# Side-chain changes in a nanobody modelled against kinesin light chain

Target, kinesin light chain from Petrosaviidae (possibly a single domain): MSKDPKDQSVLMLHLAVTLYHLRQDEEAEKLALEVVQVREESFGKKSLPVGEALDCLVSIQTRLEREDSGILANLKRILSIQEELGCRNEEILTTLKKLLFYVNKMGLKDEKPALQRRLHYLKTRLKQRIPV

Starting nanobody, numbered sequentially along its chain: QVQLQESGGGLVQAGGSLRLSCAVSGSISSIDILGWYRQAPGKQREFVASITSDGDTLYRDSVKGRFTISRDNAKNTVYLQMNSLKPEDTAVYYCNAENLTATNPKDRYSYWGQGTQVTVSS

Co-folded model of the target and the binder:
Amino acid sequence: MSKDPKDQSVLMLHLAVTLYHLRQDEEAEKLALEVVQVREESFGKKSLPVGEALDCLVSIQTRLEREDSGILANLKRILSIQEELGCRNEEILTTLKKLLFYVNKMGLKDEKPALQRRLHYLKTRLKQRIPV
Amino acid sequence: QVQLQESGGGLVQAGGSLRLSCAVSGSISSIDILGWYRQAPGKQREFVASITSDGDTLYRDSVKGRFTISRDNAKNTVYLQMNSLKPEDTAVYYCNAENLTATNPKDRYSYWGQGTQVTVSS
């Protein structure tokens, strides 16, 4: 009878994604926020499952045109998780591109050069380290 | 190509039962989530129930205790047992299958059946 919150959060995230495809974005957001909370409690705030839920939430909130500062904060959380847990460079690059978009949009001049350098470095590393 | 075929819909009196089936066919190597959605005329399509390959389930609150989702992985078939049916359960019921790999909504692919009509009369 007891339902494991970790397993339930998988079904809930998939539902949020389906609601997003059905253009029911506000319901999708509500559910994605709940998934983030459940996963923070179940796996810890700096965990891959939280990062995955946050990435889904950012996509939904971007289409809903939610507050830029909130979306930026969530992207910074995603990047922190990805770098600490050693995610693939391609995933980190995608997050950096999203971060740079919002930094430009918000006029955050002091943050822009460091992000551009990190993004360039990662692009260069990916071209140079293509495995055989 | 993935195809979903629903069956088992029909007309039933309030308080009655129906069992819906959805056969999944085609080149599907990693369908993890199967589910049922429904849509009444003039309303948005709404979630009813979903199930993972491991048997974990999620239900819309209004159907908990009345509906049971189950799946037969060997047959690639999902079922919805619908008990204690009410007129508000009247809708076209759609089977849904989703691939494993994407948490980003823009990268997600969903497969839908064509639907089966369920009509609950008072």

All structures and binding outcomes here were predicted from models of the two proteins together, not measured.

## CDR3 and its contact near target Y20

Step 1 was K106S, in the nanobody's CDR3, where the lysine only grazed target H21. The change was predicted to be beneficial and became the running best. The serine lay lightly against target Y20, while binder R108 stopped packing on target H14. With no firm contact gained, the benefit may have come from removing a long, charged side chain that contributed little.

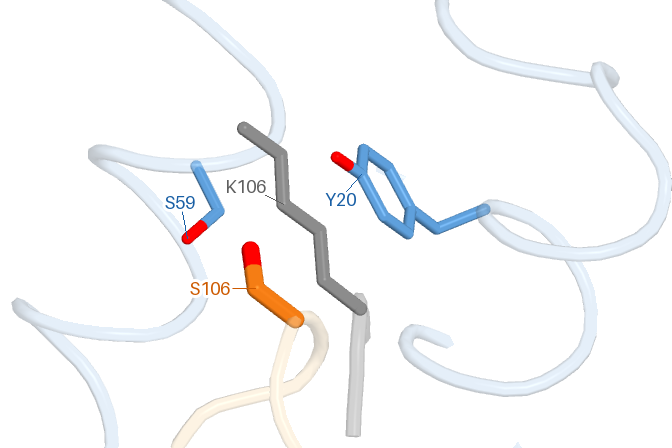
K106S beside target Y20 and S59, with the old side chain gray, the new one orange and target residues blue. These views use one predicted model apiece and draw its polar contacts as dashes; the text counts only contacts that most of the models share.

Step 2, D107E, lengthened the neighbouring acidic residue, which had no steady contact with the target. Computed binding stayed about level, and the change was not kept. The glutamate found no partner either, so the extra methylene probably altered little at the interface.

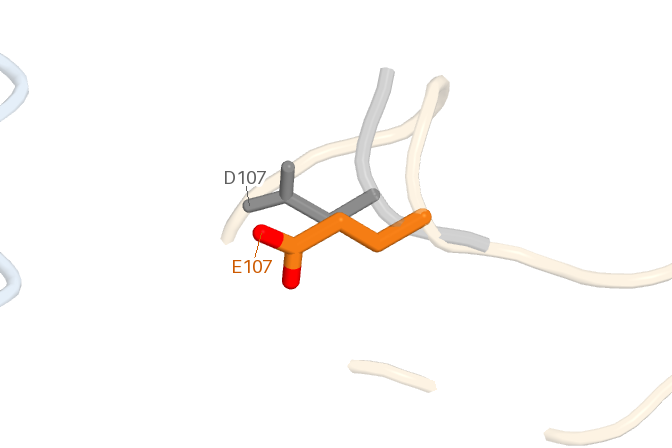
D107E, with no target residue near enough to be drawn.

## Positions in CDR1 and CDR2

Step 3 made L34V in CDR1, at another residue without a lasting target contact. It was predicted to be neutral, and the running best kept its leucine. The valine also stayed clear of the target, consistent with a position that tolerates either hydrophobic side chain.

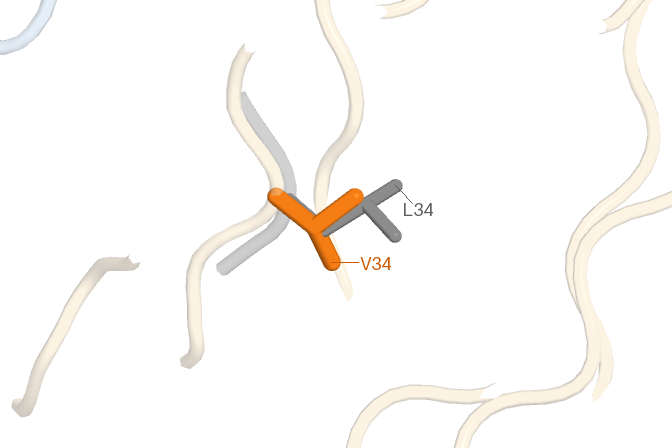
L34V, with no target residue within drawing range.

In step 4, S50T added a methyl group to a CDR2 serine that brushed target L11. The modelled interface deteriorated. The threonine touched L11 just as faintly, and binder P105 lost its packing on target S59. Room may be limited at position 50, though the local contacts did not explain the result.

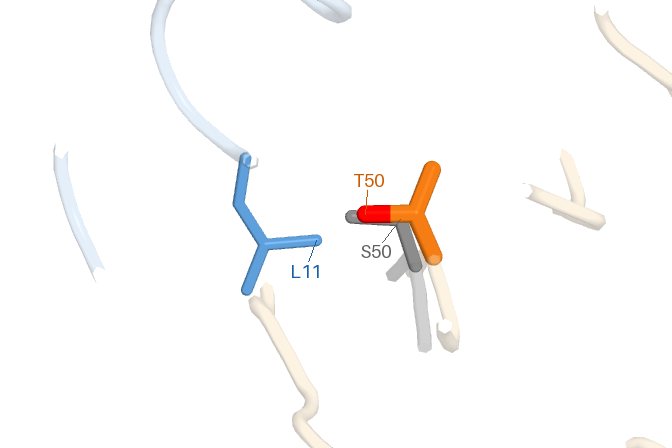
S50T next to target L11.

## CDR3 and the surface around target H14

Step 5 was T103H, at a CDR3 threonine in marginal contact with target E52 and D55. Computed binding was essentially unchanged, so the threonine stayed. The histidine hydrogen-bonded to target R88 and packed on it and E91. Binder R108 gained contacts with target H14 and H21 but left V17, and binder P105 lost its hold on target H21 and S59. The gains and losses may have cancelled.

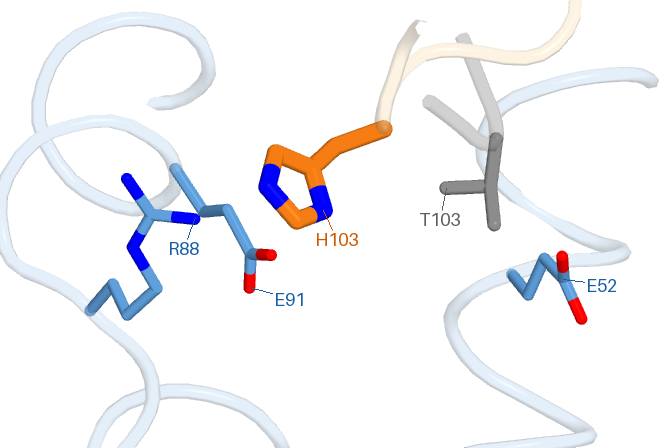
T103H with target E52, R88 and E91.

Step 6 combined I33H in CDR1 with E98V in CDR3. The isoleucine had packed on target L11 and H14, and the glutamate had hydrogen-bonded to target T18. Together the changes were predicted to be deleterious. H33 kept only the H14 contact, and V98 scarcely reached T18. Either loss could have mattered, and a new backbone hydrogen bond between binder R108 and target H21 did not compensate.

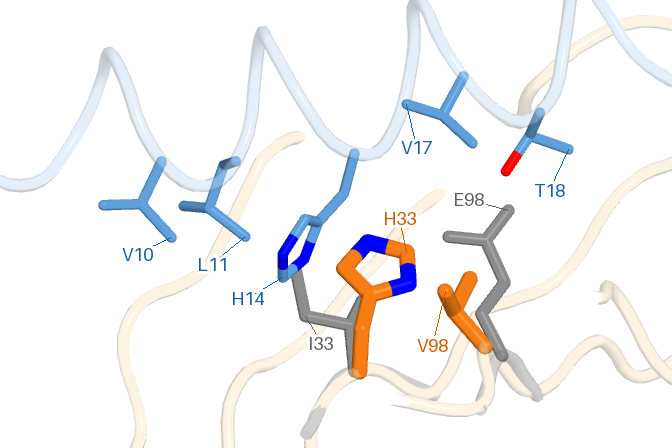
I33H and E98V with target V10, L11, H14, V17 and T18.

## Contacts along the helix carrying target L11 and V17

Step 7 paired T52L in CDR2 with R108E in CDR3, replacing residues that packed on target L11 and V17, respectively. Computed binding went down sharply. The nanobody adopted a different pose, with L52 against target Q116, R117 and H120 and E108 in a salt bridge with target K97. Added bulk, charge reversal or both may have disfavored the original placement.

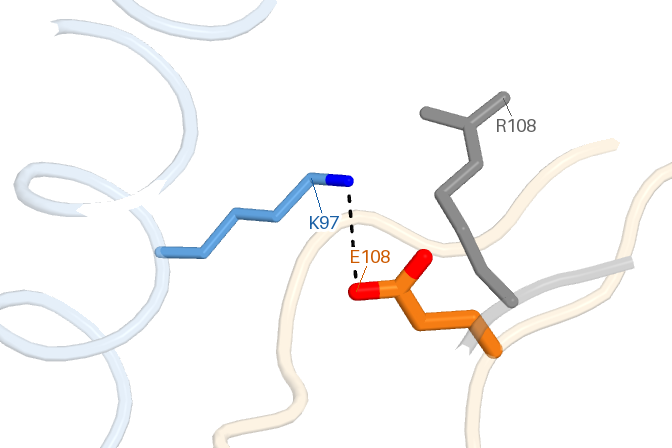
R108E near target K97, with the old binder laid onto the new pose.

Step 8 made S50R and L58I in CDR2, where the serine skimmed target L11 and the leucine rested on it. The modelled interface deteriorated severely. No pose was reliable enough to assign new contacts. An arginine might crowd a site where even threonine was unfavorable, but altered branching at position 58 could also have contributed.

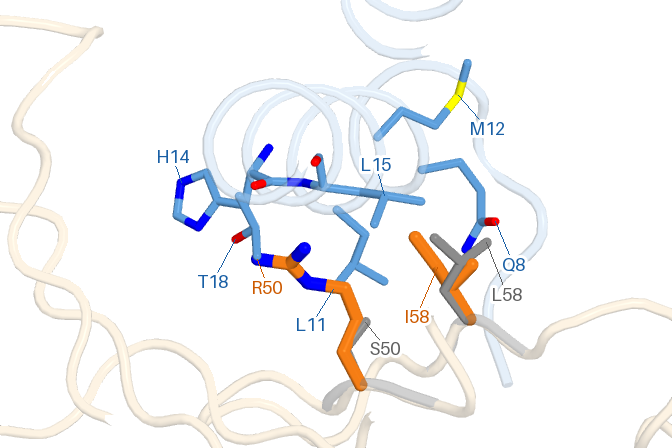
L58I and S50R, with the variant laid onto the earlier design's pose, near target Q8, L11, M12, H14, L15 and T18.

## CDR3 between target H14 and D55

Step 9 brought together E98I and S106A. The glutamate had hydrogen-bonded to target T18, and the serine had only just met target Y20. The modelled interface improved greatly, and both changes entered the running best.

I98 packed on target H14, while A106 packed on Y20 and made a backbone hydrogen bond to H21. Binder P105 traded its contacts with target V17, H21 and S59 for packing on E52. Binder T103 now packed on target E91, and binder T57 hydrogen-bonded to target K3. Nonpolar side chains may have seated CDR3 better against the target's rings, though neither change was tested alone.

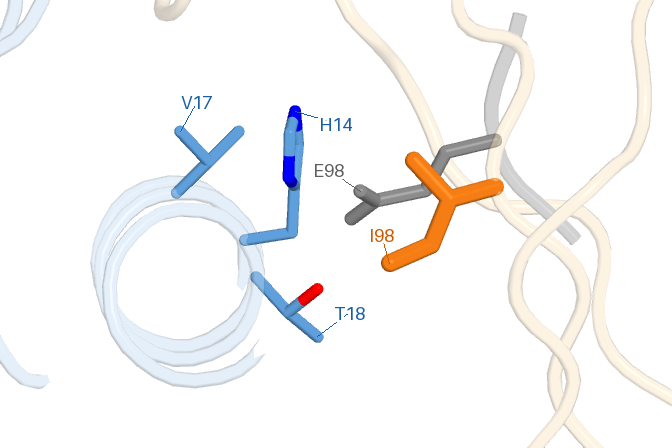
E98I with target H14, V17 and T18.

Step 10 made I98N and N104L. The isoleucine had packed on target H14, and the asparagine had lain at the edge of target D55 and K98. Computed binding went down. N98 only grazed target H14 and T18, and L104 made faint contact with V17, D55 and C56. Binder T57, T103 and A106 lost their contacts with target K3, E91 and Y20, respectively. Weaker packing at 98 was one plausible cause, a leucine beside an acidic residue another.

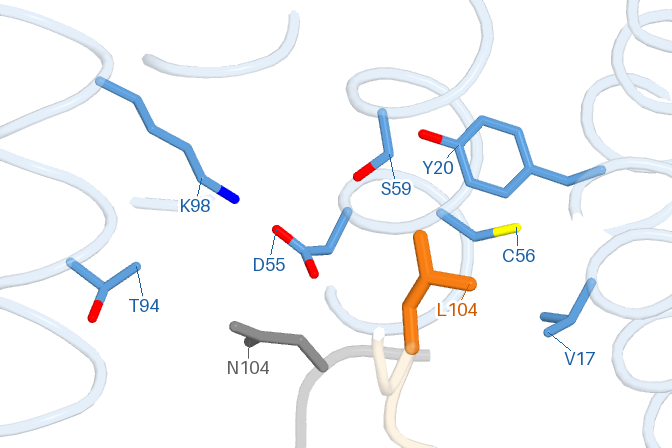
N104L with target V17, Y20, D55, C56, S59, T94 and K98.

## The surroundings of target H14 and E52

Step 11 combined I51L, at a CDR2 residue in slight contact with target L11, and R108F. The arginine now hydrogen-bonded to target H14 and formed a salt bridge with E52. The pair was predicted to be strongly deleterious. L51 remained peripheral, and F108 packed on target V17 and H21, while binder T103, P105 and A106 lost packing on target E91, E52 and Y20. A phenyl ring cannot reproduce arginine's polar bonds, which likely mattered, although I51L was not separately assessed.

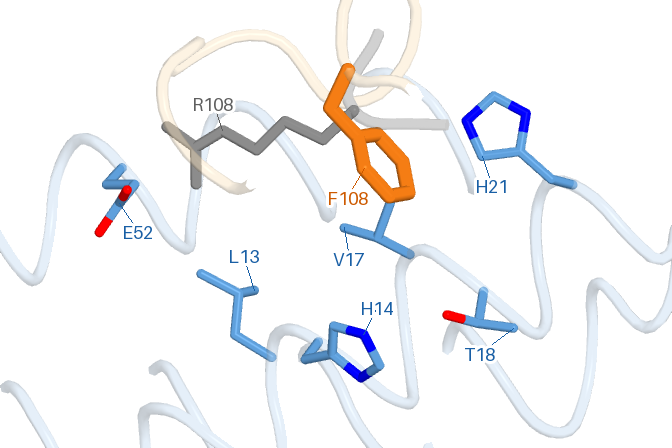
R108F with target L13, H14, V17, T18, H21 and E52.

Step 12 was I33Q with R108E, replacing the isoleucine on target L11 and H14 and the arginine bonded to H14 and E52. Computed binding fell steeply. Q33 kept both packing contacts and added a hydrogen bond to H14, but E108 merely brushed target H21. Binder T57, L100 and T103 lost contacts with target K3, H14 and E91. Repulsion between E108 and target E52 may have contributed, as may the extra polarity at 33.

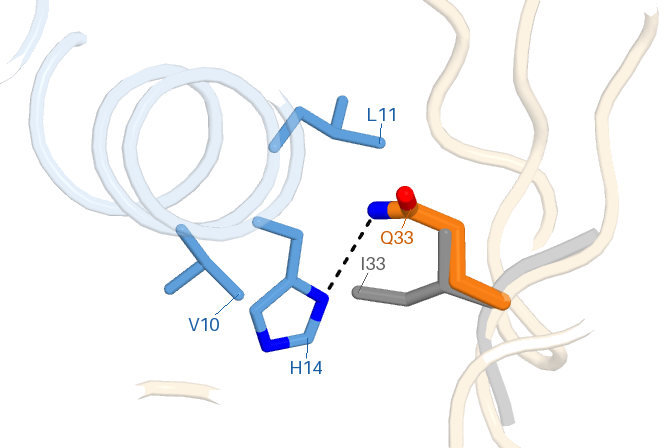
I33Q with target V10, L11 and H14.

## CDR1, CDR2 and the contact at target Y20

Step 13 made S29L, at a CDR1 residue with no steady target contact, and A106K, at the alanine that packed on target Y20 and bonded through its backbone to H21. The modelled interface deteriorated. L29 stayed away from the target, and K106 touched Y20 and H21 only weakly. Binder R108 gained a backbone hydrogen bond to target H21, but binder P105 stopped packing on E52. In light of step 1, the lysine was the likelier cause.

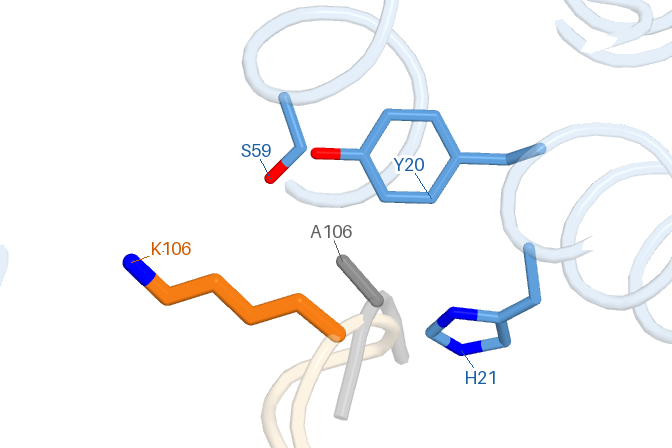
A106K with target Y20, H21 and S59.

In step 14, I33Q was paired with I51Y. The first isoleucine had packed on target L11 and H14, and the second had grazed L11. Computed binding dropped by a large margin. Q33 again packed on both and hydrogen-bonded to H14, while Y51 remained marginal. Binder N104 gained contacts with target D55 and S59, and binder P105 with L13, but binder R108 lost its hydrogen bond to H14. The glutamine may have competed with it for that histidine.

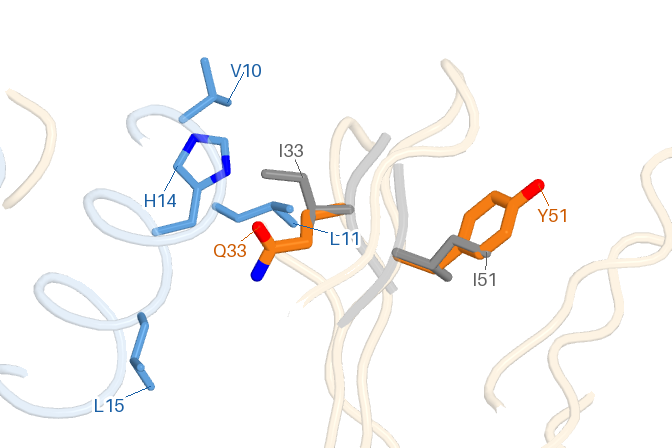
I33Q and I51Y with target V10, L11, H14 and L15.

## CDR3 near target D55 and E91

Step 15 combined N104S and A106K. The asparagine had lightly touched target D55 and K98, and the alanine had engaged target Y20 and H21. This was predicted to be deleterious. S104 hydrogen-bonded to D55, and K106 packed on target Y20 and S59 while keeping the backbone bond to H21. Only the hydrogen bond from binder T57 to target K3 disappeared. The local contacts did not explain the decline, though it fitted a preference for small residues at 106.

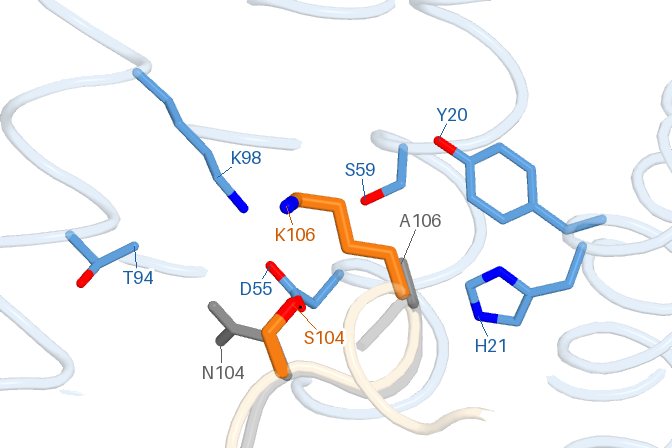
A106K and N104S with target Y20, H21, D55, S59, T94 and K98.

Step 16 introduced T103K and N104K, where the threonine packed on target E91 and the asparagine skirted target D55 and K98. The pair was predicted to be neutral and was not carried forward. K103 formed a salt bridge with E91 and K104 with D55, but K104 also came close to the positively charged K98. That repulsion, and the cost of taking charges out of water, may have offset the attractions.

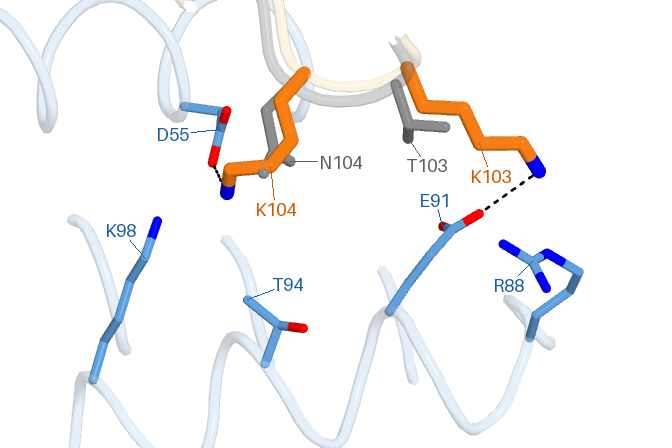
N104K and T103K with target D55, R88, E91, T94 and K98.

## Packing on target L11 and C56

Step 17 made I33L and I51Y, at the isoleucine lying on target L11 and H14 and the one barely reaching L11. Computed binding went down. L33 retained both contacts, Y51 stayed peripheral, and binder N104 and P105 gained the same contacts as in step 14, so the contacts gave no clear cause. Because the two variants differed only at 33, the milder decline here suggested that leucine suited the site better than glutamine.

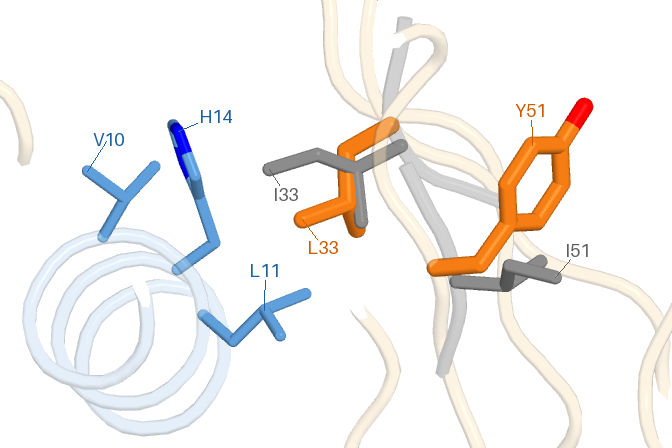
I33L and I51Y with target V10, L11 and H14.

Step 18 was P105G, removing a CDR3 proline that packed on target E52, D55 and C56. The modelled interface deteriorated. The glycine made only faint contact with target V17, and binder T57 and T103 lost their contacts with target K3 and E91. The proline ring probably supplied both packing surface and backbone rigidity.

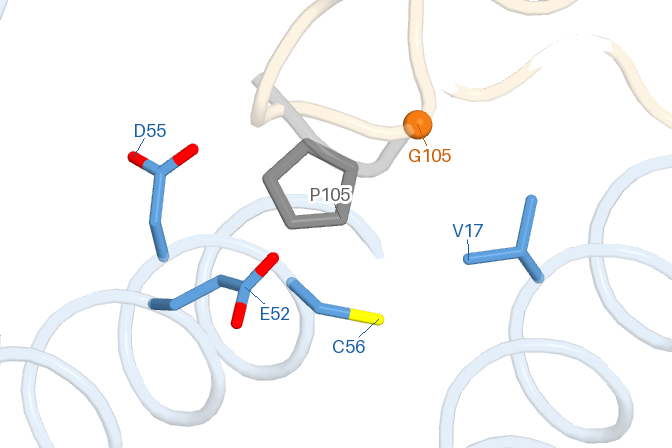
P105G with target V17, E52, D55 and C56.

## The complex as a whole

The best design overall came from step 9 and differed from the start by E98I and K106A. Its computed binding was far better than the start's, and its interface was predicted with confidence.

Final nanobody: QVQLQESGGGLVQAGGSLRLSCAVSGSISSIDILGWYRQAPGKQREFVASITSDGDTLYRDSVKGRFTISRDNAKNTVYLQMNSLKPEDTAVYYCNAINLTATNPADRYSYWGQGTQVTVSS

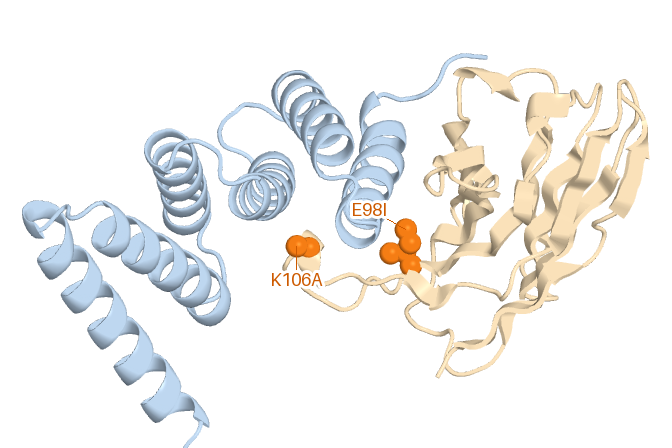
The whole final complex, with the target pale blue, the binder pale orange and side chains that differ from the start as orange spheres.

## What this target wants from a binder

The predictions favored largely nonpolar coverage of the target helix carrying L11, H14, L15, T18 and L22. Binder I33, T52 and L58 covered L11, and binder I33, I98 and L100 surrounded H14. Framework residues Y37, F47 and W112, never varied, covered L15, T18 and L22, while the binder's R45 backbone bonded to target Q24.

In the binder's CDR3, the models favored a small residue at 106 against target Y20, and proline at 105 against target E52, D55 and C56. They also favored isoleucine at 98 and an arginine at 108 bridging target H14 and E52, though both inferences rested on paired changes.

The predictions argued against lysine at 106, glycine at 105 and enlarging S50. With less certainty, they disfavored polar residues at 33, replacing I51 and giving up R108. The changes tried at 34 and 107 made little difference, and new hydrogen bonds or salt bridges from 103 and 104 brought no predicted gain.